Substitutions in an antibody Fv against a methionine-tRNA ligase domain

The target is the tRNA-binding domain of Caenorhabditis elegans cytoplasmic methionine-tRNA ligase: DVGRLDMRVGRIIKCEKHPDADALYVEQIDVGESAPRTVVSGLVRHVPLDQMQNRLVVVLCNLKPAKMRGVESRAMVMCASSPDKVEIMEVPADSKPGTPVV

The starting Fv, numbered sequentially along each chain: VH: QVQLVQSGAEVKKPGASVKVSCKASGYTFTYQFIHWVRQAPGQGLEWMGRISPDSGDTKYAPRLQDRVTMTRDTSTSTVYMELSSLRSEDTAVYYCARGDSDSIYPIAVWGQGTTVTVSS VL: DVVMTQSPLSLPVTLGQPASISCKSSQSLLENPDNTYLNWFQQRPGQSPRRLIYKASNRDSGVPDRFSGSGSGTDFTLKISRVEAEDVGVYYCMQDLKLPFTFGQGTRLEIK

Computed backbone of the complex, before any changes:
Amino acid sequence: DVGRLDMRVGRIIKCEKHPDADALYVEQIDVGESAPRTVVSGLVRHVPLDQMQNRLVVVLCNLKPAKMRGVESRAMVMCASSPDKVEIMEVPADSKPGTPVV
Amino acid sequence: QVQLVQSGAEVKKPGASVKVSCKASGYTFTYQFIHWVRQAPGQGLEWMGRISPDSGDTKYAPRLQDRVTMTRDTSTSTVYMELSSLRSEDTAVYYCARGDSDSIYPIAVWGQGTTVTVSS
Amino acid sequence: DVVMTQSPLSLPVTLGQPASISCKSSQSLLENPDNTYLNWFQQRPGQSPRRLIYKASNRDSGVPDRFSGSGSGTDFTLKISRVEAEDVGVYYCMQDLKLPFTFGQGTRLEIK
Repeated sequence: DVGRLDMRVGRIIKCEKHPDADALYVEQIDVGESAPRTVVSGLVRHVPLDQMQNRLVVVLCNLKPAKMRGVESRAMVMCASSPDKVEIMEVPADSKPGTPVV
Repeated sequence: QVQLVQSGAEVKKPGASVKVSCKASGYTFTYQFIHWVRQAPGQGLEWMGRISPDSGDTKYAPRLQDRVTMTRDTSTSTVYMELSSLRSEDTAVYYCARGDSDSIYPIAVWGQGTTVTVSS
Repeated sequence: DVVMTQSPLSLPVTLGQPASISCKSSQSLLENPDNTYLNWFQQRPGQSPRRLIYKASNRDSGVPDRFSGSGSGTDFTLKISRVEAEDVGVYYCMQDLKLPFTFGQGTRLEIK
């Protein structure tokens, strides 16, 4: 149990640039819980802000919370990385927030 | 390549103002905060403030906030630092700096510096 | 303000020998296990500062591996395993956790 990754579909319902870190976004992500999670991600130079809004993503939900420049992040947006490119993992368009990813 | 190129040396009298420019190239200007740091002769480094080129928002060191103003011109990819009511202790080299592209660490790449001399 | 204190302030070293510079902060610079907001800069004579180390121990691109940073919380060390002639200059630590960002006083490294 404790060793399993808890990955879910989430919807970014609000994304803004971090006020104190120019490489970071602060997101509010609906993961099927009673309230959205605050998530901090280093995607500013990889994904334009307008492409972050209302986007379906894969979210790793069983990380310990960590502060990043004063904002607590409670999950992680899953990305595929290559030497020159970071891309958010794609999710089928009809996926629902909170759905487990296996 | 990333470059920050600053305006030339200035000689000013006490009570005057100085405006130093910092022109950015080699990256997307609006992606990075620009910080200003000064160094008096034979002394260490003092952070003065930073500006977001995207929004124009500023934060200043409390010791200087009544006298420092930072602005930017996105059409020329240039940041300006203006220091008013100059005193002899403001004699220093003034540097602009930015962070690296993928980290939360704000001061990595430095301009060449601008010497400002304040004397009667 | 977070006070950064370096020692020694003057460091004469024999060419080829190791050098060590201490930096202490008045407050912890640790925000989480992966982020310690301590940087080291080198300023060669007549030049702008150059970042050597960020995150207490991460070498910046192009920095020789004879430079290393260590430490946690409030106590930090920059080491040079074998000093070369090009290492002459002033070394500064800087915290970038809390505004205003603050620097140590500098350590002047010289070849004796």

All structures and binding outcomes here come from prediction, not measurement.

Trial 1 makes heavy I104->F in the starting design, the first baseline. The isoleucine rests against target L24 and R69. What is the expected affinity change?

Result: A decrease. The variant cannot be placed reliably; the ring may be too bulky for this spot.

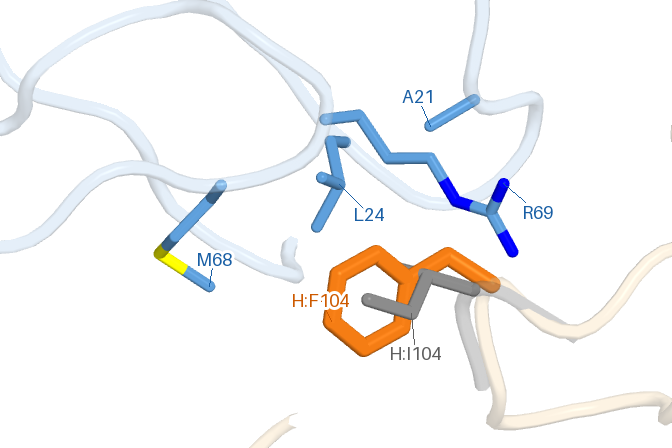
Heavy I104->F near target L24 and R69, with the old side chain gray, the new one orange and target residues blue. The close-ups each come from a single predicted structure, whose polar contacts are dashed; a bond that most other predictions lack is treated as absent in the text.

Trial 2 combines heavy S101->G, heavy S103->R and light E31->Q. S101 hydrogen-bonds to target R45, S103 grazes target D22 and A23, and E31 bonds to the backbone of target R69 and G70. What does this do to the modelled interaction?

Result: It loosens greatly, leaving no dependable pose. Removing negative charge near target R69 may contribute.

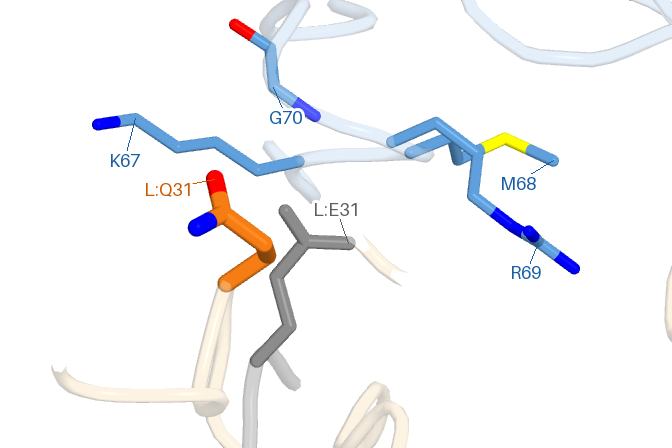
Light E31->Q beside target K67, M68, R69 and G70.

Trial 3 makes heavy I104->L, light D96->G and light F101->Y. All three meet target R69: I104 by packing and a backbone bond, D96 by a salt bridge, F101 only faintly. What is the predicted consequence for engagement?

Result: Probably weaker engagement. The new contacts are uncertain, but glycine cannot keep the salt bridge, a plausible cost.

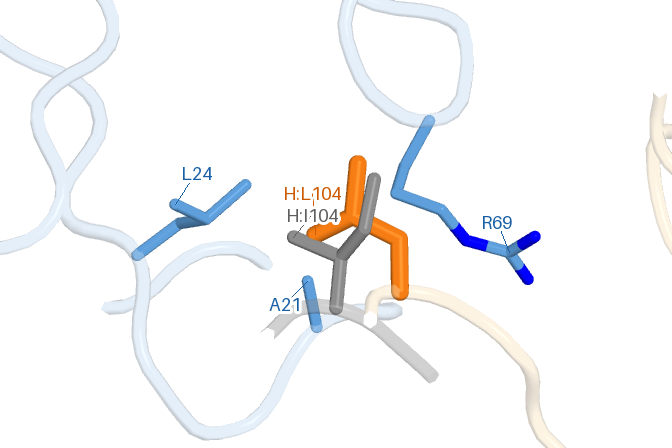
Heavy I104->L beside target A21, L24 and R69.

Trial 4 makes heavy R50->S, heavy D54->E and light F101->L. R50 bonds to the target P19 backbone, D54 pairs with target K17, and F101 skims target R69. Which word describes the predicted binding consequence?

Result: Decline, and a large one. No trustworthy pose emerges, though serine is probably too short to reach target P19.

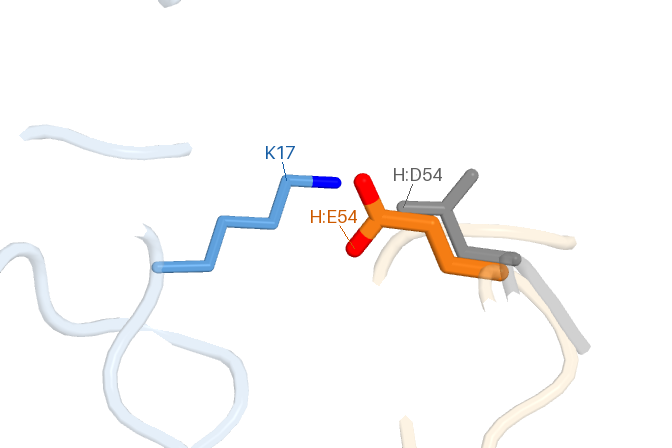
Heavy D54->E near target K17, overlaid on the baseline pose.

Trial 5 makes heavy F33->N, heavy P106->D and light D96->F. F33 lies across target D20, A21 and D22, while P106 brushes target R69 and D96 pairs with it. Is the variant predicted to outperform the baseline?

Result: No, it underperforms by far. Its placement is unresolved, but losing both aromatic packing and a salt bridge could explain the drop.

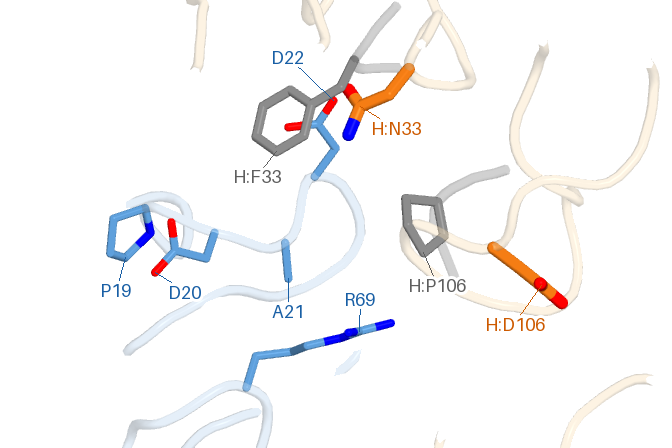
Heavy F33->N and P106->D with target P19 to D22 and R69.

Trial 6 makes heavy Y31->Q, Y105->E and P106->Q. Y31 packs against target R45 and bonds to it through its own backbone; the others graze target R69. Does this enhance predicted binding?

Result: No, binding is about the same, and the baseline stays. All three new residues touch the target only lightly, suggesting that the heavy Y31 contacts are dispensable or offset.

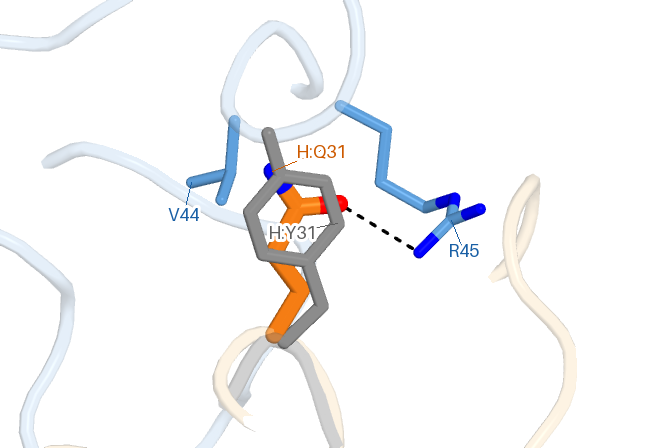
Heavy Y31->Q beside target V44 and R45.

Trial 7 makes heavy Y105->A, where the tyrosine has only glancing contact with target R69. What is the expected affinity change?

Result: A decrease, with no reliable pose. So slight an original contact does not explain the loss.

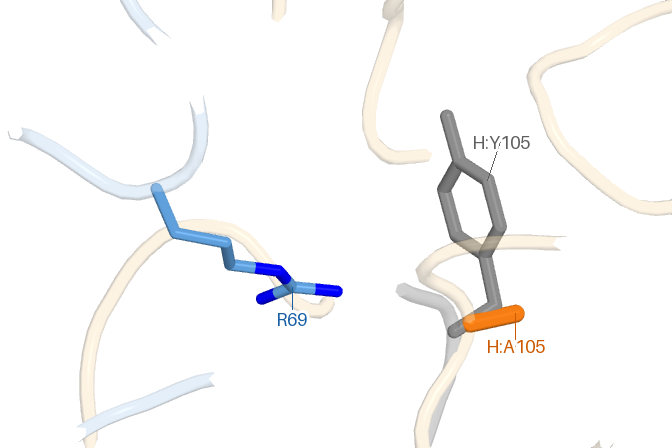
Heavy Y105->A near target R69.

Trial 8 makes heavy F33->Y, R50->G and K59->S. F33 covers target D20 to D22, R50 bonds to target P19, and K59 pairs with target D20. What happens to the modelled interaction?

Result: It loosens sharply. The geometry is uncertain, but removing two positive charges beside an acidic loop is a likely cause.

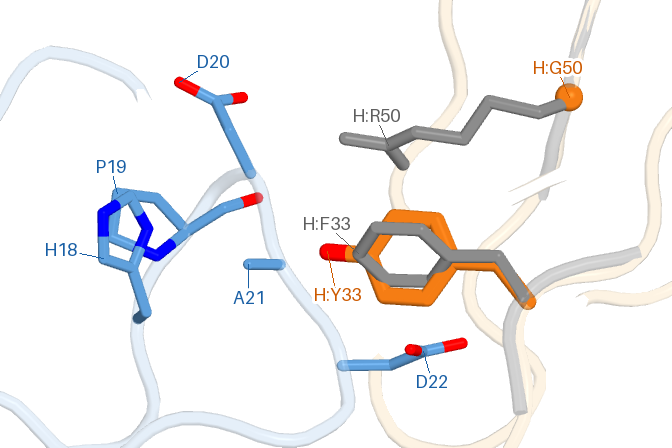
Heavy F33->Y and R50->G with target H18 to D22, overlaid on the baseline pose.

Trial 9 makes heavy S52->R, I104->D and Y105->S. S52 has no lasting contact, I104 sits against target L24 and R69, and Y105 skims that arginine. What is the predicted consequence for engagement?

Result: Probably stronger engagement, and all three substitutions enter the baseline. Heavy R52 reaches the target H18 backbone, while heavy D104 keeps the backbone bond to target R69 and adds a salt bridge. Either new contact could account for the gain.

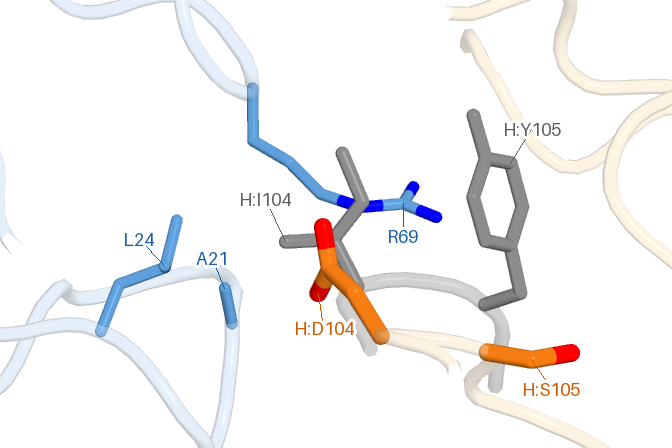
Heavy I104->D and Y105->S with target A21, L24 and R69.

Trial 10 makes heavy F33->L, S101->D and D104->R. F33 rests on target D20 to D22, S101 bonds to target R45, and D104 pairs with target R69. Which word describes the predicted binding consequence?

Result: Decline, by a wide margin. No pose is dependable, but an arginine facing target R69 would presumably turn attraction into repulsion.

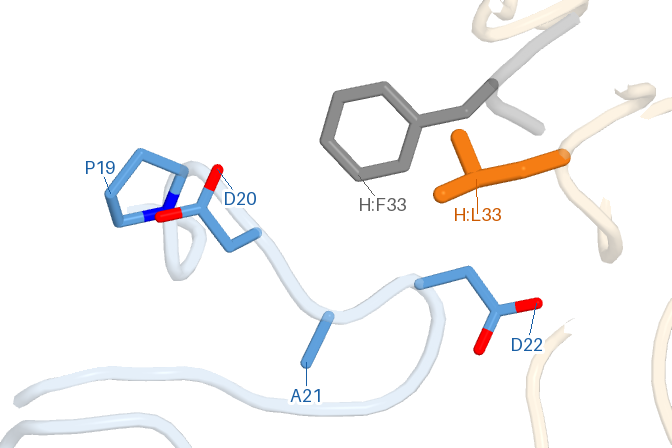
Heavy F33->L beside target P19 to D22.

Trial 11 makes heavy Y31->V, S105->Y and P106->Q. Y31 leans on target R45, and the other two brush target R69. Is the variant predicted to outperform the baseline?

Result: Yes, and it becomes the baseline. Heavy Q106 bonds to the target D20 backbone and packs against target R69, while heavy V31 and Y105 make little or no contact. The glutamine may be responsible, but it made no such bond in trial 6, so context probably matters.

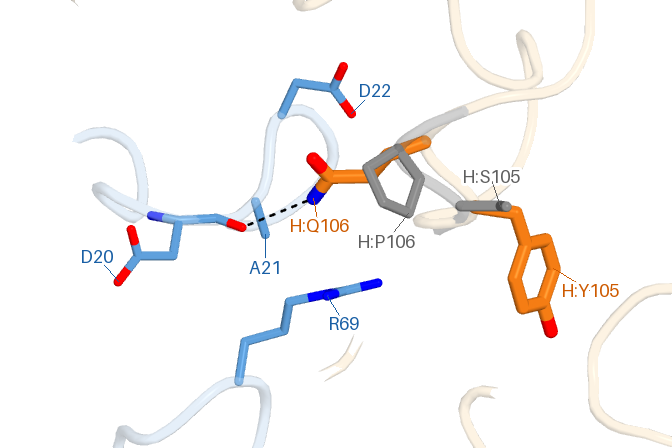
Heavy P106->Q and S105->Y with target D20 to D22 and R69.

Trial 12 makes heavy D104->E, heavy Q106->K and light L97->Q. D104 holds target R69 by a salt bridge and backbone bond, Q106 bonds to target D20, and L97 grazes target R69. Does this enhance predicted binding?

Result: No, it greatly reduces binding. Heavy E104 keeps the salt bridge but loses the backbone bond, heavy K106 loses steady contact, and light Q97 stays peripheral. Matching charge alone seems insufficient without those hydrogen bonds.

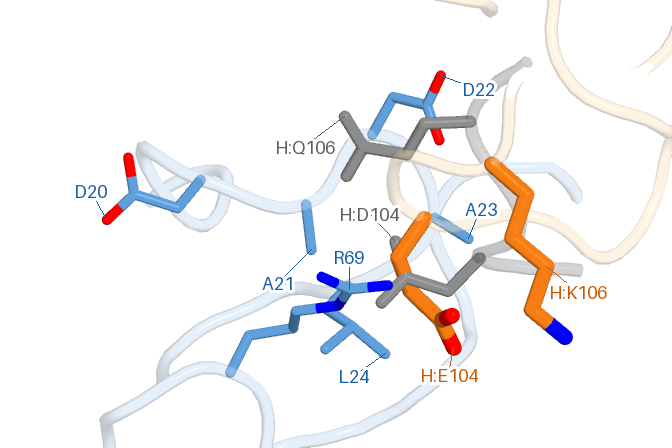
Heavy D104->E and Q106->K with target D20 to L24 and R69.

Trial 13 makes heavy F33->W, R52->S and S101->V. F33 covers target D20 to D22, R52 bonds to the backbone of target H18 and A21, and the S101 backbone bonds to target R45. What is the expected affinity change?

Result: A decrease. Heavy W33 and V101 preserve the old contacts, but heavy S52 makes none steadily, and heavy R50 releases target P19 and D20. A poorer hold on this loop is the likely reason.

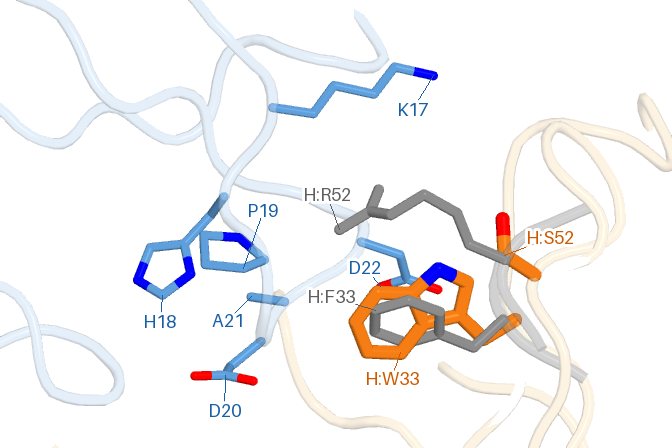
Heavy F33->W and R52->S with target K17 to D22.

Trial 14 makes heavy D102->Y, light E31->V and light N32->W. D102 skims target R45, E31 bonds to the backbone of target R69 and G70, and N32 to that of target K67. What does this do to the modelled interaction?

Result: It loosens greatly. Heavy Y102 stays marginal, light V31 only grazes target K67, and light W32 settles against target K64, P65 and A66. The added packing apparently cannot replace the lost hydrogen bonds.

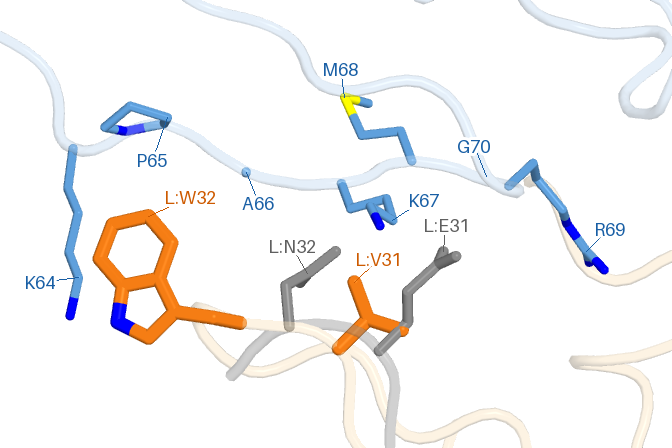
Light E31->V and N32->W with target K64 to G70.

Trial 15 makes heavy F33->W, D100->E and D104->E. F33 lies on target D20 to D22, the D100 backbone bonds to target R45, and D104 pairs with target R69. What is the predicted consequence for engagement?

Result: Probably much weaker engagement, with no reliable placement. Heavy E104 also appears in trial 12, hinting that its extra length fits poorly, though neither trial isolates it.

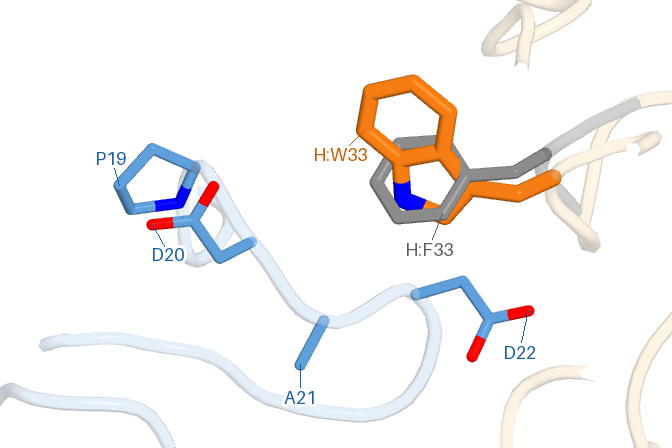
Heavy F33->W beside target P19 to D22.

Trial 16 makes heavy Q32->Y, where the glutamine rests against target D22 and R45. Does this enhance predicted binding?

Result: Yes, and the substitution is kept. Heavy Y32 packs against target R45, and neighbouring heavy V31 gains packing and a backbone bond there. A ring suits arginine's broad, flat end, which may outweigh contacts lost by heavy R50, R52 and Q106.

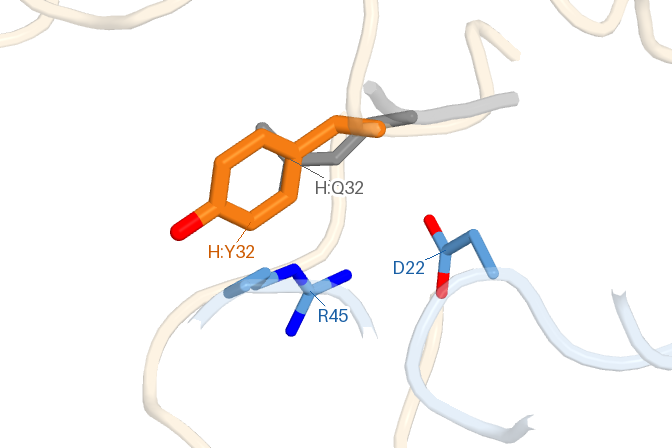
Heavy Q32->Y with target D22 and R45.

The best design overall carries heavy Y31->V, Q32->Y, S52->R, I104->D and P106->Q. It is predicted to bind far better than the start, with moderate confidence in its modelled interface.

Its sequence: VH: QVQLVQSGAEVKKPGASVKVSCKASGYTFTVYFIHWVRQAPGQGLEWMGRIRPDSGDTKYAPRLQDRVTMTRDTSTSTVYMELSSLRSEDTAVYYCARGDSDSDYQIAVWGQGTTVTVSS VL: DVVMTQSPLSLPVTLGQPASISCKSSQSLLENPDNTYLNWFQQRPGQSPRRLIYKASNRDSGVPDRFSGSGSGTDFTLKISRVEAEDVGVYYCMQDLKLPFTFGQGTRLEIK

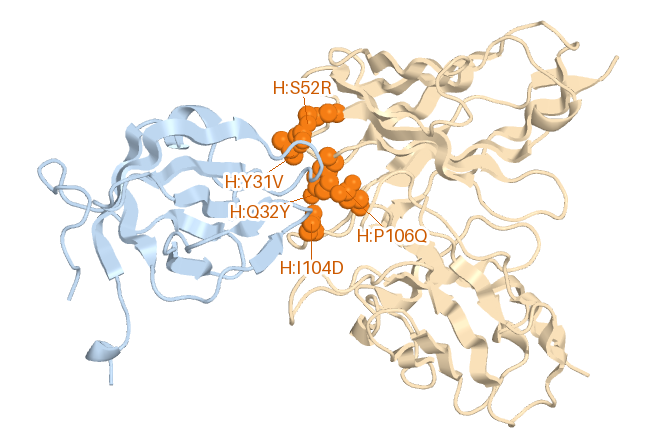
The final complex, with the target pale blue, the binder pale orange and side chains that differ from the start as orange spheres.

The predictions favor surrounding target R69 with acidic side chains: aspartates at heavy 104 and light 96 for salt bridges, and light E31 for bonds to the target backbone. Light Y37 adds packing, and polar light N32 holds the target K67 backbone.

Along target K17 to D22, they favor heavy F33 for packing, heavy D54 opposite the lysine, and long hydrogen-bond donors at heavy R50, R52 and Q106 that reach the backbone. Against target R45, they favor tyrosine at heavy 32, with valine sufficient at heavy 31.

They disfavor phenylalanine at heavy 104 and alanine at heavy 105, each tested alone. Evidence from combined substitutions also argues against lengthening or reversing the charge of heavy D104, replacing heavy F33, shortening heavy R50 or R52, and removing the acids at light 31 and 96.